# Substitutions in a minibinder against a GYD domain-containing protein

## The starting interface

The starting design is a 73-residue helical minibinder that rests its second and fourth helices against a largely helical surface of a GYD domain-containing protein from Acidimicrobiales. All structures and outcomes here are computational predictions, untested by experiment.

Target sequence: MPKAVMFGKYSTEAWKGAVEQGATARETQVRALFESLGASLDGFYMLPGGDWDFMLMVDVPGADTLAAVKKAVSPTGAVVAQDTRVIMTAAEFDASGSGSYNAPNG

Starting binder sequence: SEVEEYVRRFREHVSRGDEGGIILVFAEVLMRGPRFAREFARGVEELAREEGSEEIRRYLEMFRILLEAKEAQ

Modelled complex:
Amino acid sequence: MPKAVMFGKYSTEAWKGAVEQGATARETQVRALFESLGASLDGFYMLPGGDWDFMLMVDVPGADTLAAVKKAVSPTGAVVAQDTRVIMTAAEFDASGSGSYNAPNG
Amino acid sequence: SEVEEYVRRFREHVSRGDEGGIILVFAEVLMRGPRFAREFARGVEELAREEGSEEIRRYLEMFRILLEAKEAQ
């Protein structure tokens, strides 16, 4: 199952909600949303510095899941910027592309 | 009915501006299966029409995007 990391930035209104309800409530809501779509939330982190407000890591069935969440959430205006990247473990990276290239033998 | 209970919970969260609560209702409804989810969507559509609410219609659109994505899996 592909892994992704998503950095996001909240609107002012979403920040007000996060302060009022707590970041733990936001994690619960995010976990429930991804789980309802067949994904699994691996971690959710508030970012005290930098330009991003939160980072999450998720295992998803495919890119369609990430697209659906973006399409559903973006029009609400709660997340005003995001950067989503597919990621791999070091072992996964080492295992990929193990096909051969037959170099000339000198 | 149980569907009507979820529509009521949805409406309560809308009245409080509680977007996180709305997302939780949507997630719970999606986990109940596609028939339940379609009945929920129909109930929300009726609510939007009865109240003439642009906000409720926007949330209905969000829910339908999520349901379509789940059904495509």

On binder helix 2, Glu19 hydrogen-bonds to target Thr76, Leu24 lies against target Thr28 and Gln29, Ala27 meets target Ala32, and Leu30 and Met31 rest on target Ser36. In the preceding loop, binder Asp18 hydrogen-bonds to target Gln21.

On binder helix 4, Met62, Ile65 and Leu66 gather around target Ala72, with Ile65 also reaching target Lys71 and Leu66 reaching target Leu33 and Leu37. Binder Lys70 and Gln73 hydrogen-bond to the backbone of target Ser36 and Leu37, respectively. Substitutions always refer to the binder, and each candidate is built from and compared with the running best, initially the starting design.

## The C-terminus and the helix 2 side

The first candidate carries D18Q/M31S/Q73L, and the predicted verdict is a severely impaired binder. The original residues hydrogen-bond to target Gln21, pack against target Ser36 and hydrogen-bond to the backbone of target Leu37, respectively. The variant has no reliable placement on the target. Leucine cannot form side-chain hydrogen bonds and serine offers less packing surface than methionine, but the loss cannot be assigned to any one substitution.

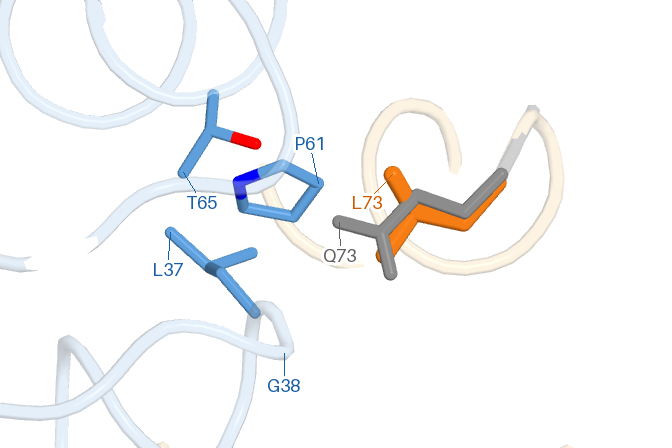
Q73L near target Leu37, Gly38, Pro61 and Thr65, with the old side chain gray, the new one orange and target residues blue. Each close-up shows one of several predicted models, with close polar atoms joined by dashes; a bond that most other predictions lack is treated as absent in the text.

Q73K is predicted to be detrimental to binding, relative to the running best. Binder Gln73 bonds to the backbone of target Leu37, whereas the lysine variant cannot be positioned with confidence. Lysine can also donate hydrogen bonds, so its charge or greater length may suit this site less well than a neutral amide.

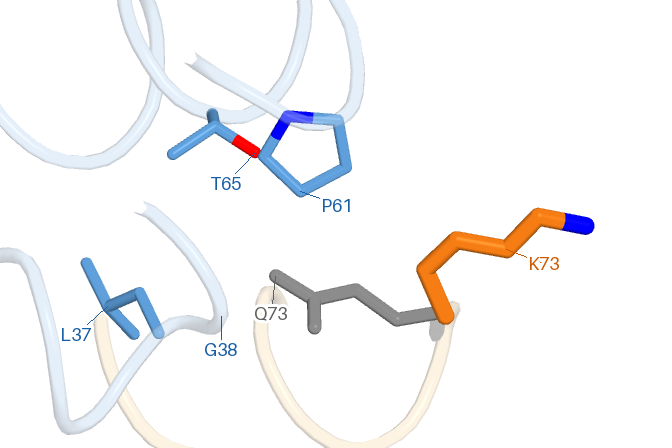
Q73K with target Leu37, Gly38, Pro61 and Thr65.

G21S seems to leave predicted affinity about intact. Glycine and serine at this helix 2 position both only graze target Gln29, so a small polar group probably has little to add or disturb. The substitution is not carried forward.

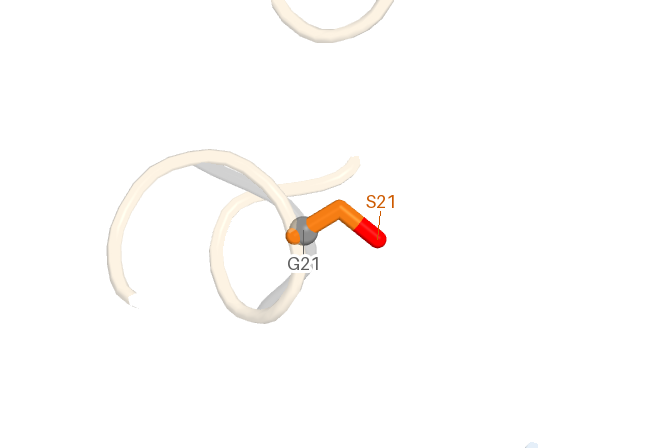
G21S, with no target residue near enough to be drawn.

## The paired faces of helices 2 and 4

When A27L/L66E is introduced, the modelled complex is much weaker. Binder Ala27 sits against target Ala32, and binder Leu66 against target Leu33, Leu37 and Ala72; no dependable binding arrangement emerges once both are replaced. Leucine may crowd the close alanine pairing, and glutamate would bring a charge into a nonpolar patch. Either could account for the result.

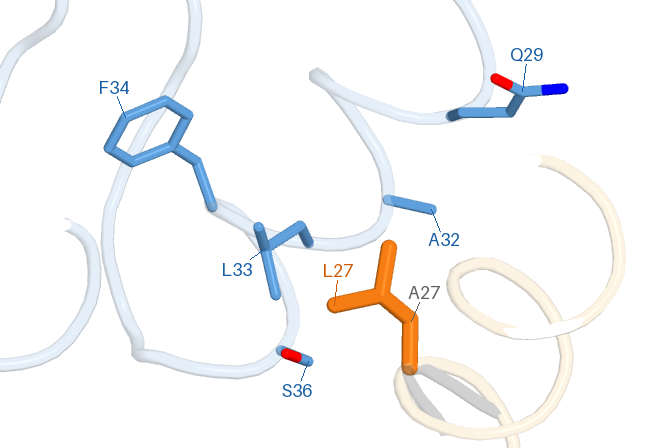
A27L, overlaid on the earlier design's pose, with target Gln29, Ala32, Leu33 and Ser36.

After G20N/M62I, the computed affinity is far lower. Beforehand, binder Gly20 only brushes target Gln29 and binder Met62 lies on target Ala72; afterwards, the binder's position is uncertain. Asparagine may need room that glycine does not, and β-branched isoleucine may fit less readily than flexible methionine, although the effects are not separated.

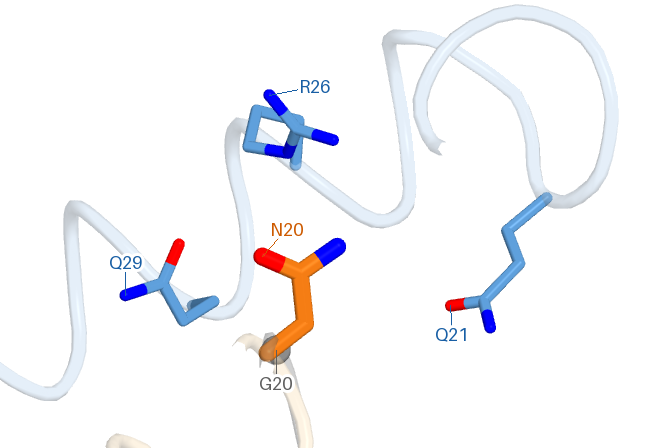
G20N with target Gln21, Arg26 and Gln29.

The I23F/L66R variant shows much poorer predicted binding. It enlarges binder Ile23, which lightly touches target Gln29 and Leu33, and removes the leucine facing target Leu33, Leu37 and Ala72. The resulting complex is too uncertain to reveal new contacts. Both charges tried at binder position 66 accompany large losses, which suggests a need for a nonpolar residue, though neither is tested alone.

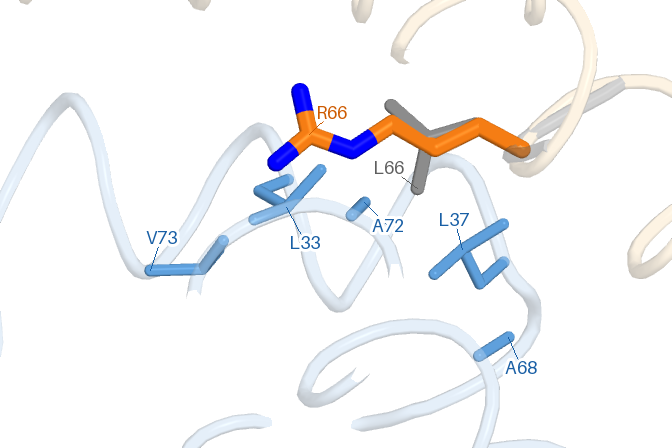
L66R, overlaid on the earlier design's pose, with target Leu33, Leu37, Ala68, Ala72 and Val73.

## Helix 4 and the surrounding scaffold

For A69F, the predicted verdict is an improved binder. Binder Ala69, on helix 4, scarcely reaches target Ala68, while phenylalanine lies against target Leu37, Asp64, Thr65 and Ala68. The gain belongs to this substitution alone, and plausibly arises because the ring covers surface that a methyl group leaves exposed. This candidate becomes the running best.

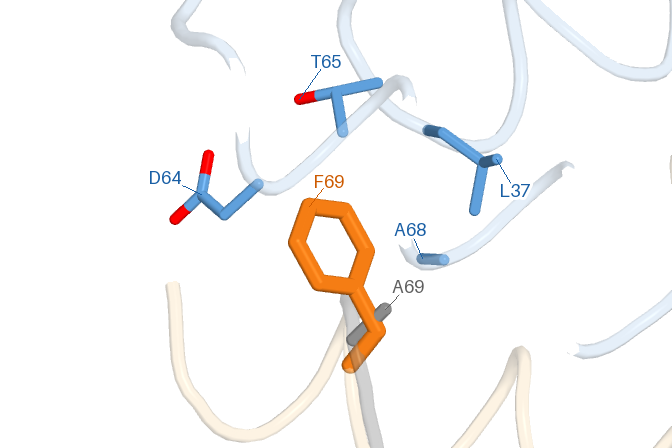
A69F with target Leu37, Asp64, Thr65 and Ala68.

R58A is expected to be strongly detrimental to binding, relative to the running best. Neither arginine nor alanine at this helix 4 position makes a persistent contact with the target, so the contacts do not explain the loss. Binder Arg58 is retained.

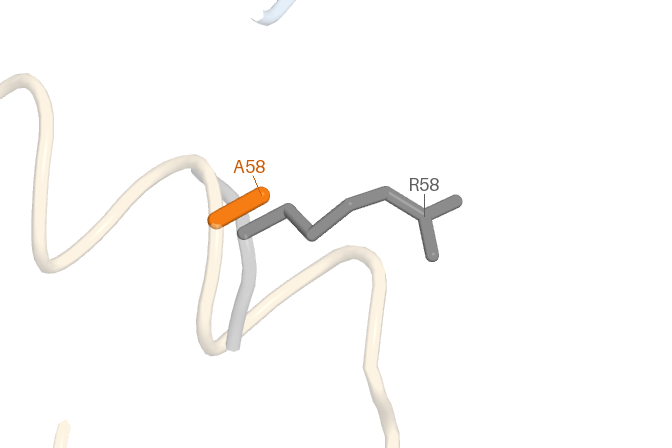
R58A, with no target residue within drawing range.

R8A/I22V/R57E seems to enhance predicted affinity. The positions lie on binder helices 1, 2 and 4, respectively, and none engages the target steadily before or after, leaving the gain unexplained by contacts. The binder's more negative net charge or altered internal packing might contribute. All three substitutions join A69F in the running best.

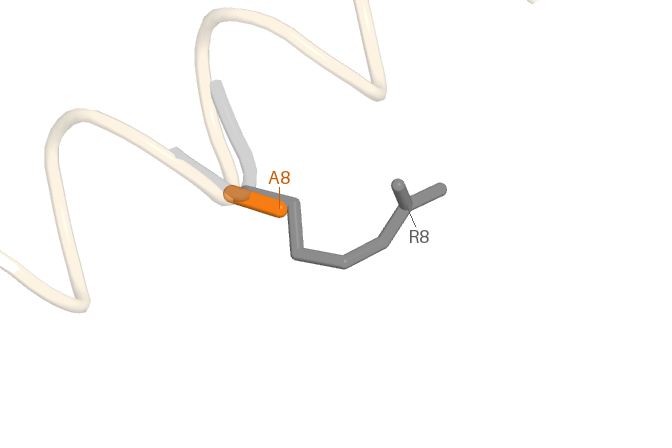
R8A, with no target residue close enough to appear.

## The centre of the interface and its rim

When E19L/L66F is introduced, the modelled complex is tighter. Binder Leu19 gives up glutamate's hydrogen bond to target Thr76 but still packs against that residue. Binder Phe66 keeps the contacts with target Leu33, Leu37 and Ala72 and adds target Val69, while binder Met62 now reaches target Thr76 as well. Fuller nonpolar packing is a reasonable explanation, although neither substitution can be credited separately. Both are carried into the running best.

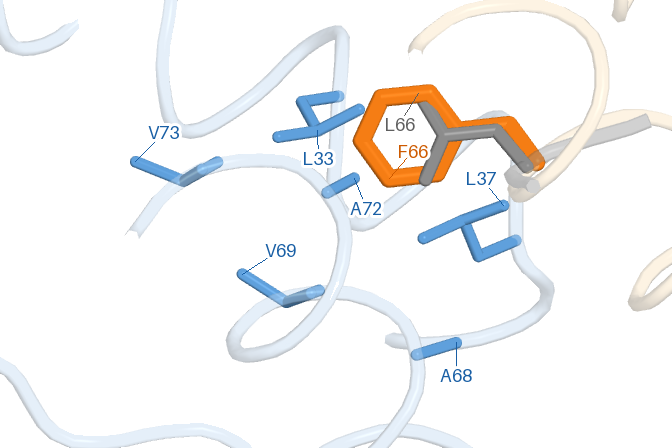
L66F with target Leu33, Leu37, Ala68, Val69, Ala72 and Val73.

After L24F/A27V/F69L, the predicted affinity is much lower. In the running best, binder Leu24 only skims target Ala32, binder Ala27 packs against it, and binder Phe69 covers target Leu37, Asp64, Thr65 and Ala68. The variant has no well-defined bound position. Extra bulk on helix 2 may hold the surfaces apart, and leucine may cover less of the target than the ring it replaces.

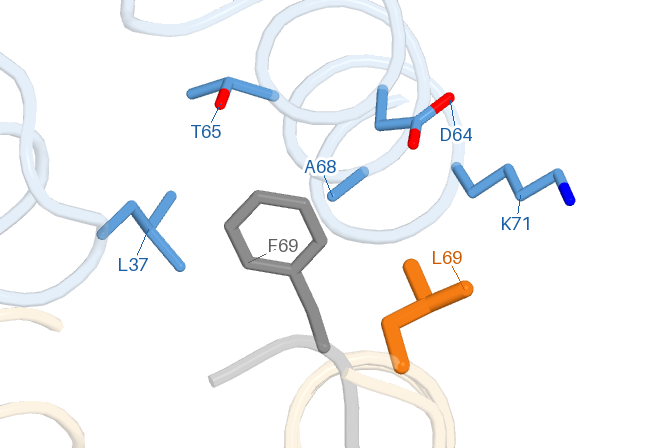
F69L with target Leu37, Asp64, Thr65, Ala68 and Lys71.

The D18E/F66L/F69R variant shows poorer computed binding. Binder Glu18 loses the hydrogen bond to target Gln21, binder Leu66 no longer reaches target Val69, and binder Met62 leaves target Thr76. Binder Arg69 loses target Leu37 but keeps the ring's other partners and forms a salt bridge with target Asp64. That bridge and a restored bond from binder Gln73 to the backbone of target Leu37 apparently fail to offset the losses.

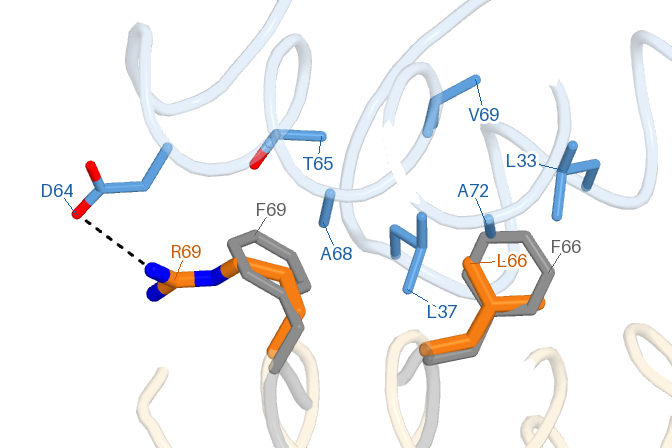
F66L/F69R with target Leu33, Leu37, Asp64, Thr65, Ala68, Val69 and Ala72.

For K70A, the predicted verdict is a greatly impaired binder. Binder Lys70 hydrogen-bonds from helix 4 to the backbone of target Ser36, which alanine's side chain cannot do, and the variant cannot be placed reliably. As the only change, this substitution shows that the lysine matters to the prediction, probably as a polar anchor beside the nonpolar patch.

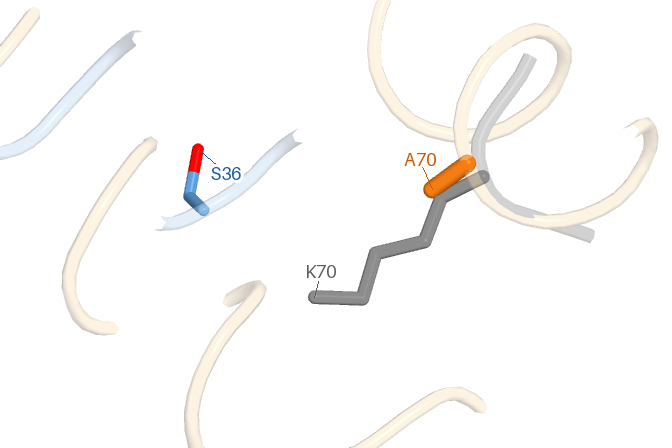
K70A, overlaid on the earlier design's pose, with target Ser36.

L19I/F66Y is predicted to be highly detrimental to binding, relative to the running best. Binder Leu19 rests on target Thr76, and binder Phe66 sits among target Leu33, Leu37, Val69 and Ala72. Both changes look conservative, yet together they leave the binding geometry unresolved. Tyrosine's hydroxyl may be buried without a partner, or isoleucine's branching may fit poorly against target Thr76.

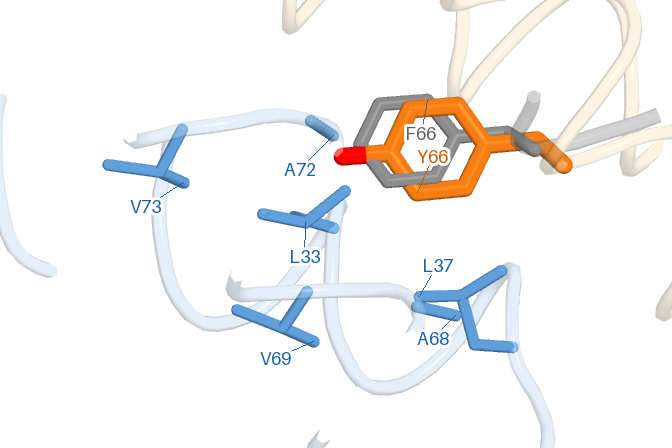
F66Y with target Leu33, Leu37, Val69 and Ala72.

D18N/A27S/M62W seems to diminish predicted affinity sharply. Binder Asn18 keeps the hydrogen bond to target Gln21 and also packs against it. Binder Ser27 stays on target Ala32 and bonds to the backbone of target Leu33, while binder Trp62 adds target Val73 to Ala72 and Thr76. Elsewhere, binder Ile23 gains target Gln29, and binder Leu19 moves from target Thr76 to Ala78. These mostly added contacts do not explain the loss, though the movement hints at a shifted fit.

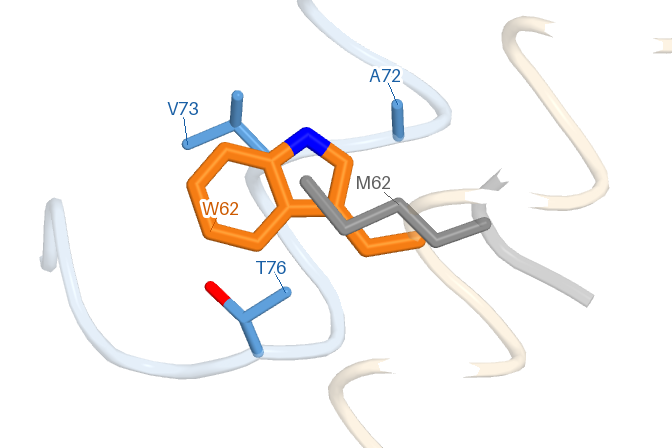
M62W with target Ala72, Val73 and Thr76.

When I23D/F69H is introduced, the modelled complex is far weaker. Binder Ile23 packs against target Leu33 in the running best, and binder Phe69 spans target Leu37, Asp64, Thr65 and Ala68; the variant's contacts cannot be assigned with confidence. A charge beside target Leu33 and a smaller, more polar ring beside target Leu37 could each undermine the packing.

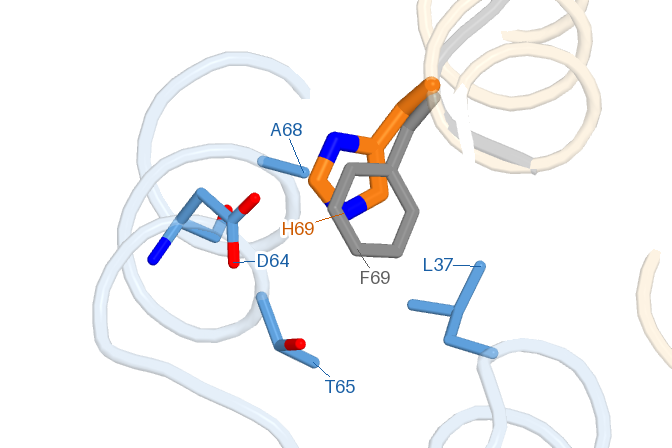
F69H, overlaid on the earlier design's pose, with target Leu37, Asp64, Thr65 and Ala68.

## The whole interface

The best design overall carries R8A/E19L/I22V/R57E/L66F/A69F. It is predicted to bind far better than the starting design, and its interface is modelled with confidence.

Final binder sequence: SEVEEYVARFREHVSRGDLGGVILVFAEVLMRGPRFAREFARGVEELAREEGSEEIERYLEMFRIFLEFKEAQ

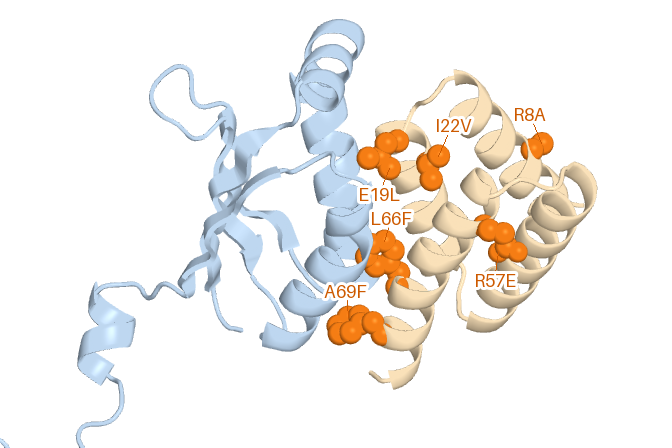
The final complex, with the target pale blue, the binder pale orange and side chains that differ from the start as orange spheres.

The predictions favor a nonpolar helix 4 face over target Leu33, Leu37, Ala68, Val69 and Ala72. Phenylalanine suits binder position 69, where it is tested alone, and apparently position 66, where it arrives with Leu19. Binder Met62 and Ile65 continue this face, while on helix 2, Leu19, Ile23 and a small Ala27 meet target Thr76, Leu33 and Ala32, and Leu30 and Met31 cover target Ser36. At the rim, the predictions favor binder Lys70 for its probable anchoring to the backbone of target Ser36 and, less certainly, binder Asp18 opposite target Gln21. Away from the contacts, they favor keeping binder Arg58 and the R8A/I22V/R57E set.

Candidates with combined substitutions suggest avoiding charged or polar groups at binder positions 23, 66 and 69, anything larger than alanine at 27, and β-branched or bulky replacements at 62. An added hydrogen bond or salt bridge does not ensure better predicted binding; the predictions favor closely fitted nonpolar side chains with the lysine kept beside them.